# Minibinder substitutions at the strands of a DUF2796 protein

Target, a DUF2796 domain-containing protein from Gammaproteobacteria: MFKLSFLSLLLVSSFASAEEARRADAHVHGLNNLSMVISQNQVAISYEMPIVQLFDEHDNHDEHEGHDEMVVSNDLLAEFQNYLQLFAFPKDAECALVSFESGLHAVSTEGGHKDVELSYEFSCNEPSQLKSITINAFNRFSELETLNFEAVINNKALTKSLKSGVDKVIF

Starting minibinder: QMTLEEARKAYLQIMVQILRQDYGDDADDDFDYEFALELARRLQGQLSPEQRRRMRRIRRLLERLMQ

This is the structural model for those sequences.
Amino acid sequence: MFKLSFLSLLLVSSFASAEEARRADAHVHGLNNLSMVISQNQVAISYEMPIVQLFDEHDNHDEHEGHDEMVVSNDLLAEFQNYLQLFAFPKDAECALVSFESGLHAVSTEGGHKDVELSYEFSCNEPSQLKSITINAFNRFSELETLNFEAVINNKALTKSLKSGVDKVIF
Amino acid sequence: QMTLEEARKAYLQIMVQILRQDYGDDADDDFDYEFALELARRLQGQLSPEQRRRMRRIRRLLERLMQ
């Protein structure tokens, strides 16, 4: 029931006032974001990418005309329930997917830019073996250049900016 | 289970690391909470829109797993 977080009492004015400052669109092509929290045997992940990244997978239909809108079907988003396209946990940690949700979020009021957000929850039988995460997203998306990674792992913060060629984050 | 105080400290550590990029996982074990809180107050207004979205996502995840 806590809609405002434990820190928003101290920081809420900054978050609430950000929409009034009209800034340039911060949406960056070739940039995805993976946020993760591990608490004991539970893992929550949010993976975010610009919607246009999915249309690059469909570029062999460049001869079509009259299709000015980019539409992502719910069926396409549902395919990411197979999270192994994006990341994997060590097999010995015995992590199992508990829930998956997908959605679109407007990133800017200008230009209609949208991001895809993929939300996952896992339960791992052997959390002591959860010492790394394998990154598969660079193989899945040939135009992905940077993956911003932030995580809280049992109270320890970890952030990295990953480039193609990185296939694992050890923690 | 993560306590509220532990989650607050982790949230602040993420913010500092995002702004510095190399604050890293070798942050000292004597985490100075008062210093980090003061730094976070000064840095909050300097977050780009993209960085604010990252902080909102990590906050949501922390809140989900605190229950």

The site consisted mainly of target strands. Binder helix 3 lay across nonpolar V37 and A44 and formed salt bridges with surrounding glutamates, while helix 1 met target V152 and A157 through T159. All structures were predicted, and every binding outcome was computed from them rather than measured. Each variant was compared with the incumbent, the best design up to that point.

## The central strands and the helix 1 edge

M55V+I58W altered binder M55, which had no stable target contact, and I58, which rested on target V37. Predicted binding was greatly reduced. The model could not place the variant reliably. Tryptophan may have been too bulky, although M55V could have contributed.

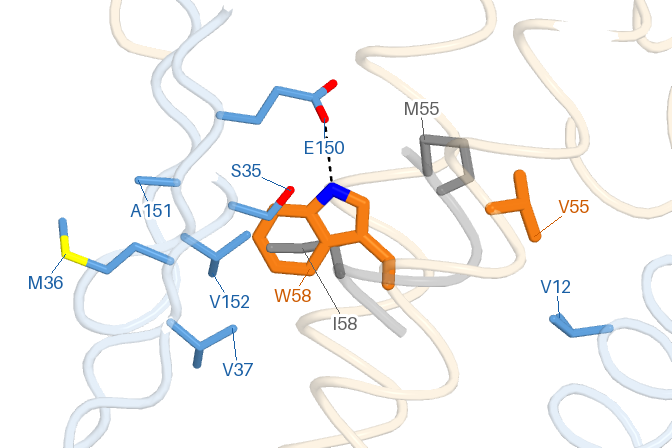
I58W and M55V near target V37, E150 and V152, with old side chains gray, new ones orange and target residues blue. Throughout, dashed lines are the polar contacts of just the one model drawn; the description keeps to bonds found in a majority of the models.

Q1F+I14T changed binder Q1, which grazed target S39 and Q40, and I14, which packed against target E150, V152, A157 and T159. Predicted binding was essentially unchanged. F1 remained peripheral and T14 only brushed V152 and A157 in a shifted pose, suggesting that full packing at position 14 was dispensable.

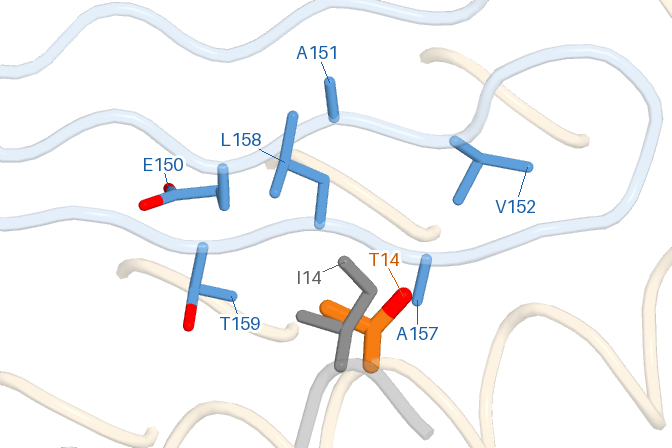
I14T with target E150, V152, A157 and T159.

R8I+Q17T replaced binder R8, which lacked steady contacts, and Q17, which touched target A157 through T159 and hydrogen-bonded to both of those end residues. The modelled interface deteriorated. The binder shifted, and T17 retained only packing on A157. Threonine was perhaps too short to reach the strand backbone, but its effect was not separated from that of R8I.

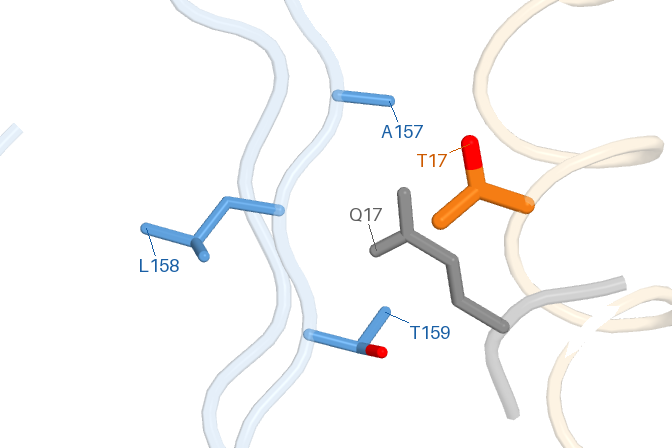
Q17T with target A157, L158 and T159.

A10H enlarged a binder residue lying against target V152. This was predicted to be harmful. Histidine still touched V152, but the pose moved and binder Q17 lost its hydrogen bonds to target T159. The ring probably needed more room than this close approach allowed.

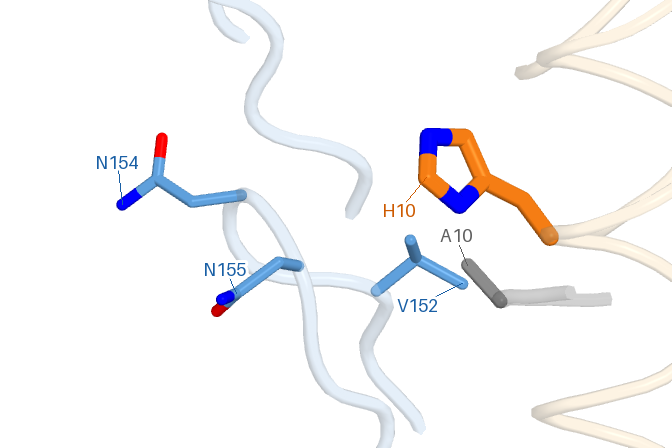
A10H with target V152, N154 and N155.

## Along helix 3

R60K exchanged the binder's salt-bridge partner for target E117. The substitution was predicted to be harmless. Lysine preserved the charge and the bridge. In the shifted pose, binder Q17 lost its hydrogen bonds while R57 and R64 gained bridges to target E150 and E101, possibly in compensation.

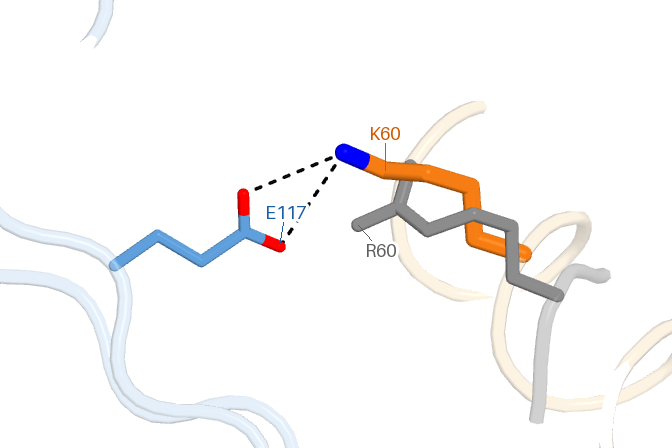
R60K with target E117.

E63Q removed a charge from a binder residue with no lasting target contact. By the model, binding was about as likely as before. Glutamine also stayed clear of the target, consistent with a position outside the interface.

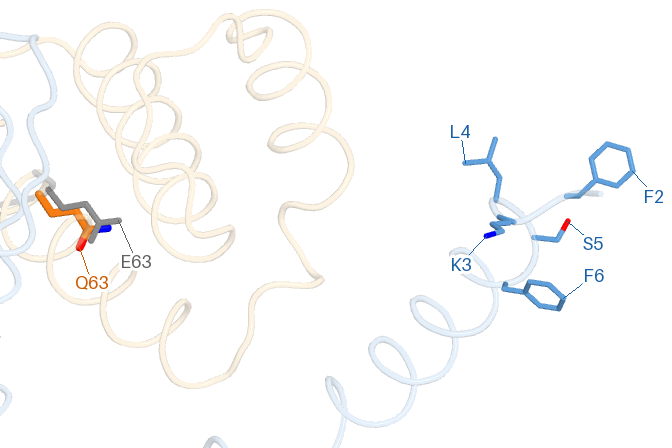
E63Q with target residues F2 through F6.

R54Y replaced a binder arginine that packed on target N148 and E150 and formed a salt bridge with the latter. The result was a large predicted loss. No dependable pose emerged, plausibly because a neutral ring could not replace the charge pairing.

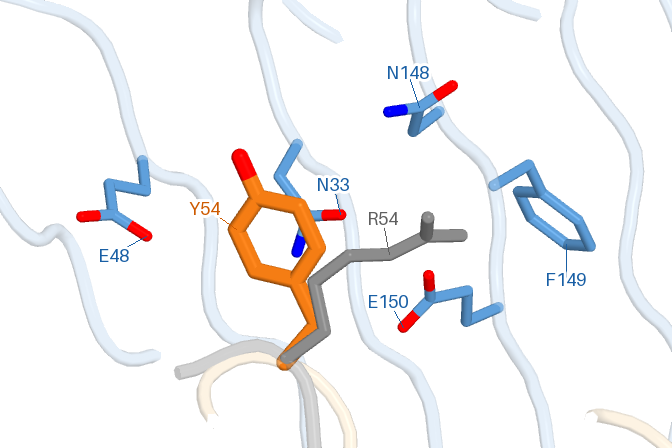
R54Y with target N33, N148 and E150.

Q1S+L65F changed the binder's peripheral first residue and L65, which covered target V37, S39, Q42, V43 and A44. Predicted binding improved, and the variant became the incumbent. F65 covered the same residues, S1 merely grazed S39, and binder R53 gained a contact with target V107. The broader ring probably fitted this patch better, although neither substitution was tested alone.

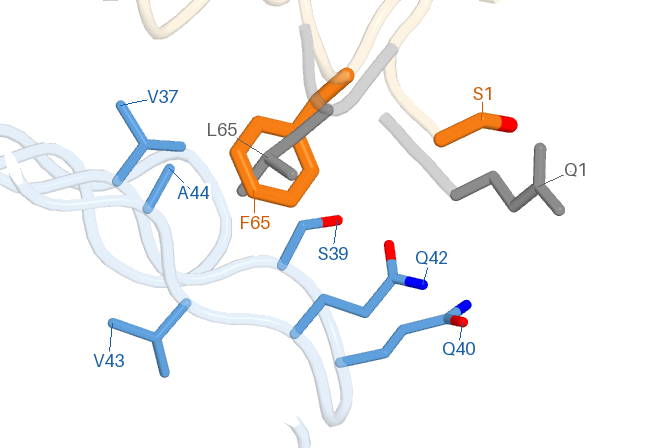
L65F and Q1S with target V37, S39, Q42, V43 and A44.

R54K+L62E altered binder R54, now also hydrogen-bonded to target N33, and L62, which lay on target V37 and V152. This variant was far less likely to bind, by the model. Its placement was uncertain. A carboxylate against two valines would be costly, and lysine might not reproduce arginine's hydrogen bonding, so either substitution could have been responsible.

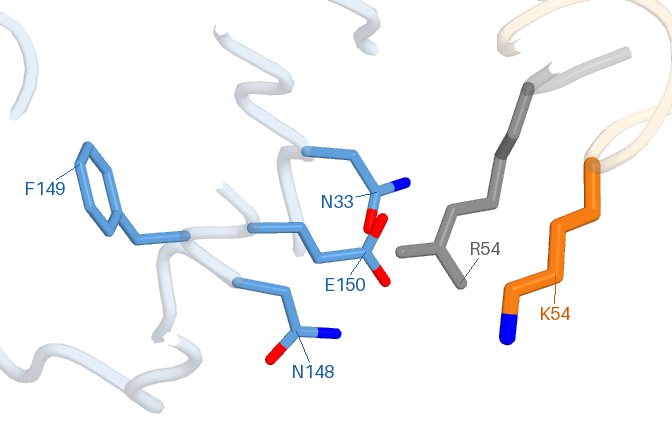
R54K with target N33, N148 and E150.

## The surface around target E150

I14V shortened the binder side chain contacting target E150, V152, A157 and T159. The modelled interface was about as good as the incumbent's. Valine kept only the E150 contact. Binder Q13 gained a hydrogen bond to the target A157 backbone and Q21 reached T159, perhaps offsetting the lost packing.

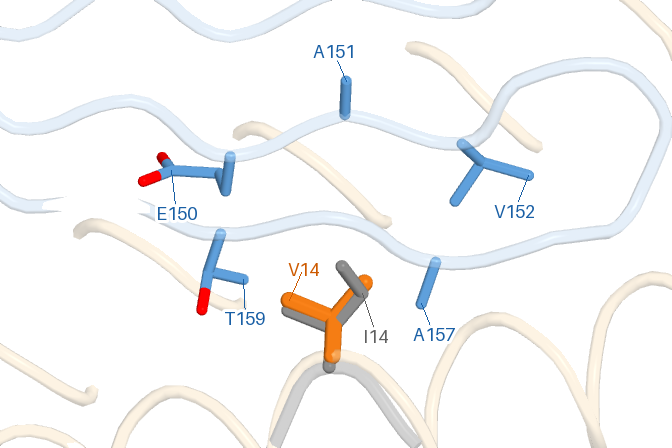
I14V with target E150, V152, A157 and T159, the old binder superimposed on the new pose.

R53Y+I58Y replaced binder R53, which touched target V107, and I58, now resting on target E150 and V152. The modelled interface deteriorated sharply, leaving no credible pose. Together with the tryptophan result, this suggested little room for a ring at position 58, though both variants carried a second substitution.

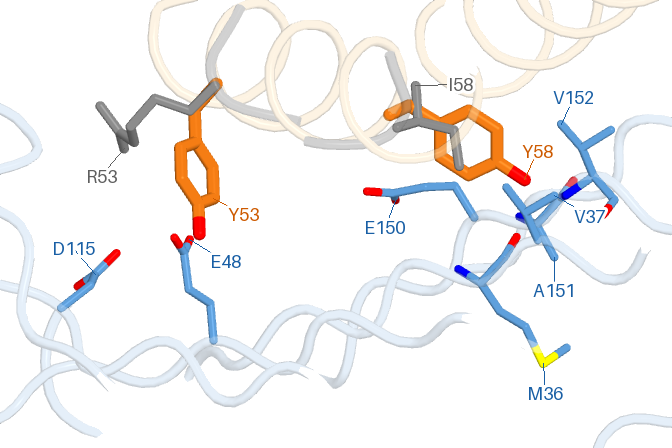
I58Y and R53Y near target V37, E150 and V152, the variant superimposed on the earlier design's pose.

E50Y+L61M changed binder E50, which skimmed target L31, N33 and N148, and L61, which packed on target S35 through V37 and A44 through S46. There was no clear predicted gain or loss. Methionine, also nonpolar, kept leucine's contacts, while Y50 packed on L31 and hydrogen-bonded to N33 and N148. These additions may have been offset as the pose shifted and binder I58 and F65 lost contact with target E150 and V43, respectively.

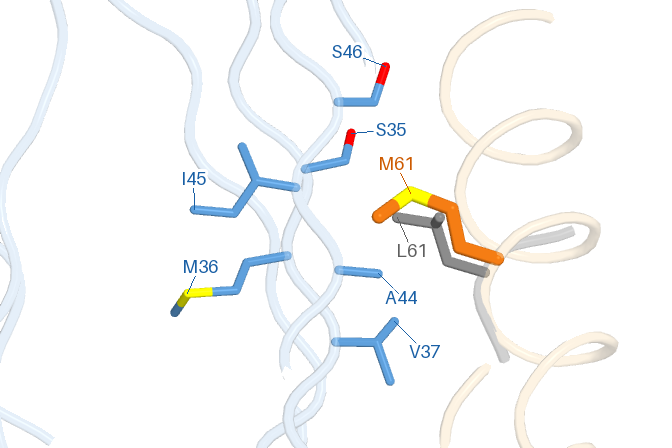
L61M with target S35 through V37 and A44 through S46, the old binder superimposed on the new pose.

R54Y was next tested in the incumbent carrying Q1S+L65F, where the arginine engaged target N33, N148 and E150. It was predicted to be very harmful. The binder adopted a different pose in which tyrosine touched only N33, supporting the inference that arginine's polar contacts anchored helix 3.

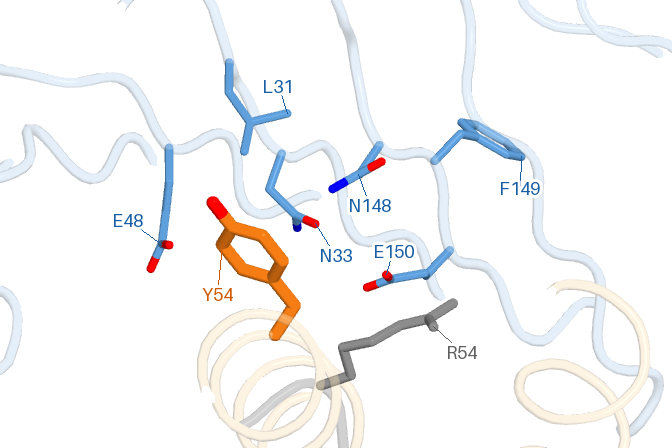
R54Y with target N33, E48, N148 and E150.

## Helix 2 and the helix 1 edge

R42E reversed a charge on binder helix 2, at a position without persistent target contact. It produced a predicted gain and was carried into the new incumbent. The pose shifted, but the glutamate made no steady contact either, so the contacts did not explain the gain.

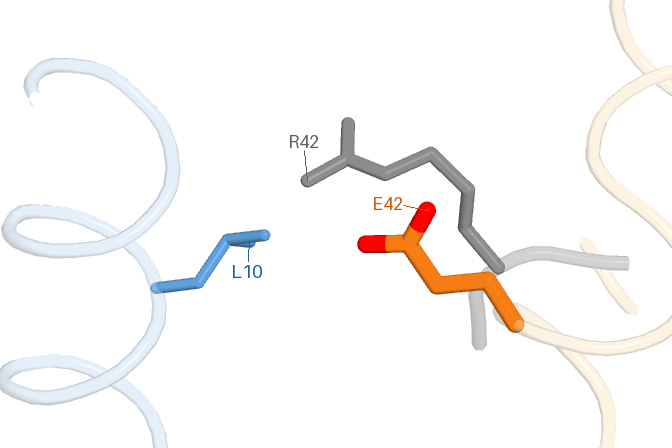
R42E with target L10, the old binder superimposed on the new pose.

I14V was retested on this background, where binder I14 still met target E150, V152, A157 and T159. Predicted binding stayed about level. The pose shifted and valine touched only E150, again suggesting that position 14 tolerated a smaller side chain.

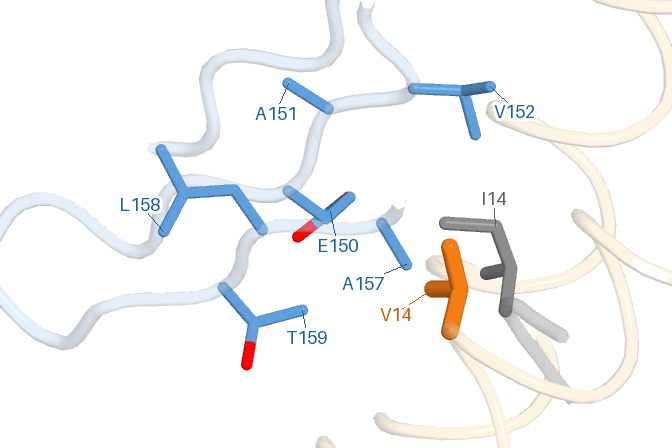
I14V with target E150, V152, A157 and T159.

A10G+Q17R changed binder A10, against target V152, and Q17, which packed on target A157 and T159 and hydrogen-bonded to T159. The pair was predicted to be harmless and was not retained. Glycine only grazed V152 and A157 in a shifted pose. Arginine kept the T159 hydrogen bonds and also touched target L158, probably because it had the reach that threonine lacked.

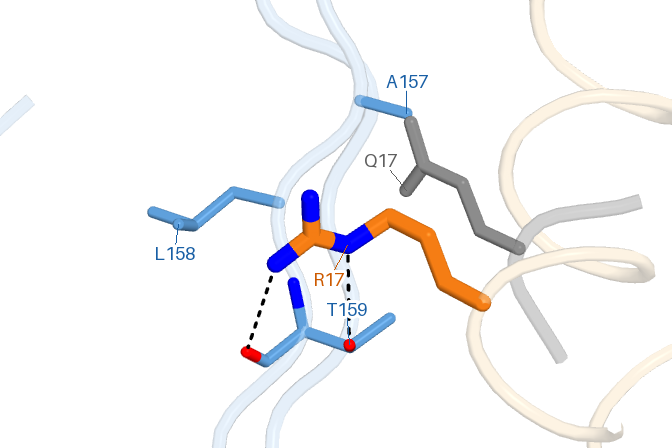
Q17R with target A157, L158 and T159.

## What the target favors

The best design combined Q1S+R42E+L65F. Its interface was modelled with confidence, and it was predicted to be far more likely to bind than the starting design.

Final minibinder: SMTLEEARKAYLQIMVQILRQDYGDDADDDFDYEFALELARELQGQLSPEQRRRMRRIRRLLERFMQ

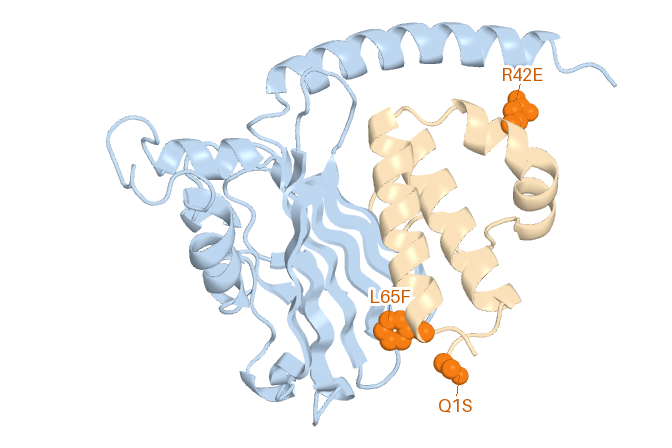
The whole final complex, with the target pale blue, the binder pale orange and side chains that differ from the start as orange spheres.

The predictions favored a nonpolar face on binder helix 3 over target V37, A44 and V152: isoleucine at 58, leucine or methionine at 61, leucine at 62 and probably phenylalanine at 65. Basic residues bordered this face. Binder R54, paired with target E150, had the strongest support, and position 60 accepted arginine or lysine opposite target E117. Binder R57 and R64 bridged to target E48 and E121 but were never substituted.

On binder helix 1, the predictions favored a small residue at 10 and, tentatively, a long polar one at 17, while position 14 tolerated smaller side chains. Glutamate at binder position 42 was favored for no evident reason. The model argued against tyrosine at 54 and histidine at 10 and, on evidence from paired substitutions only, against aromatic rings at 58, glutamate at 62, lysine at 54 and threonine at 17.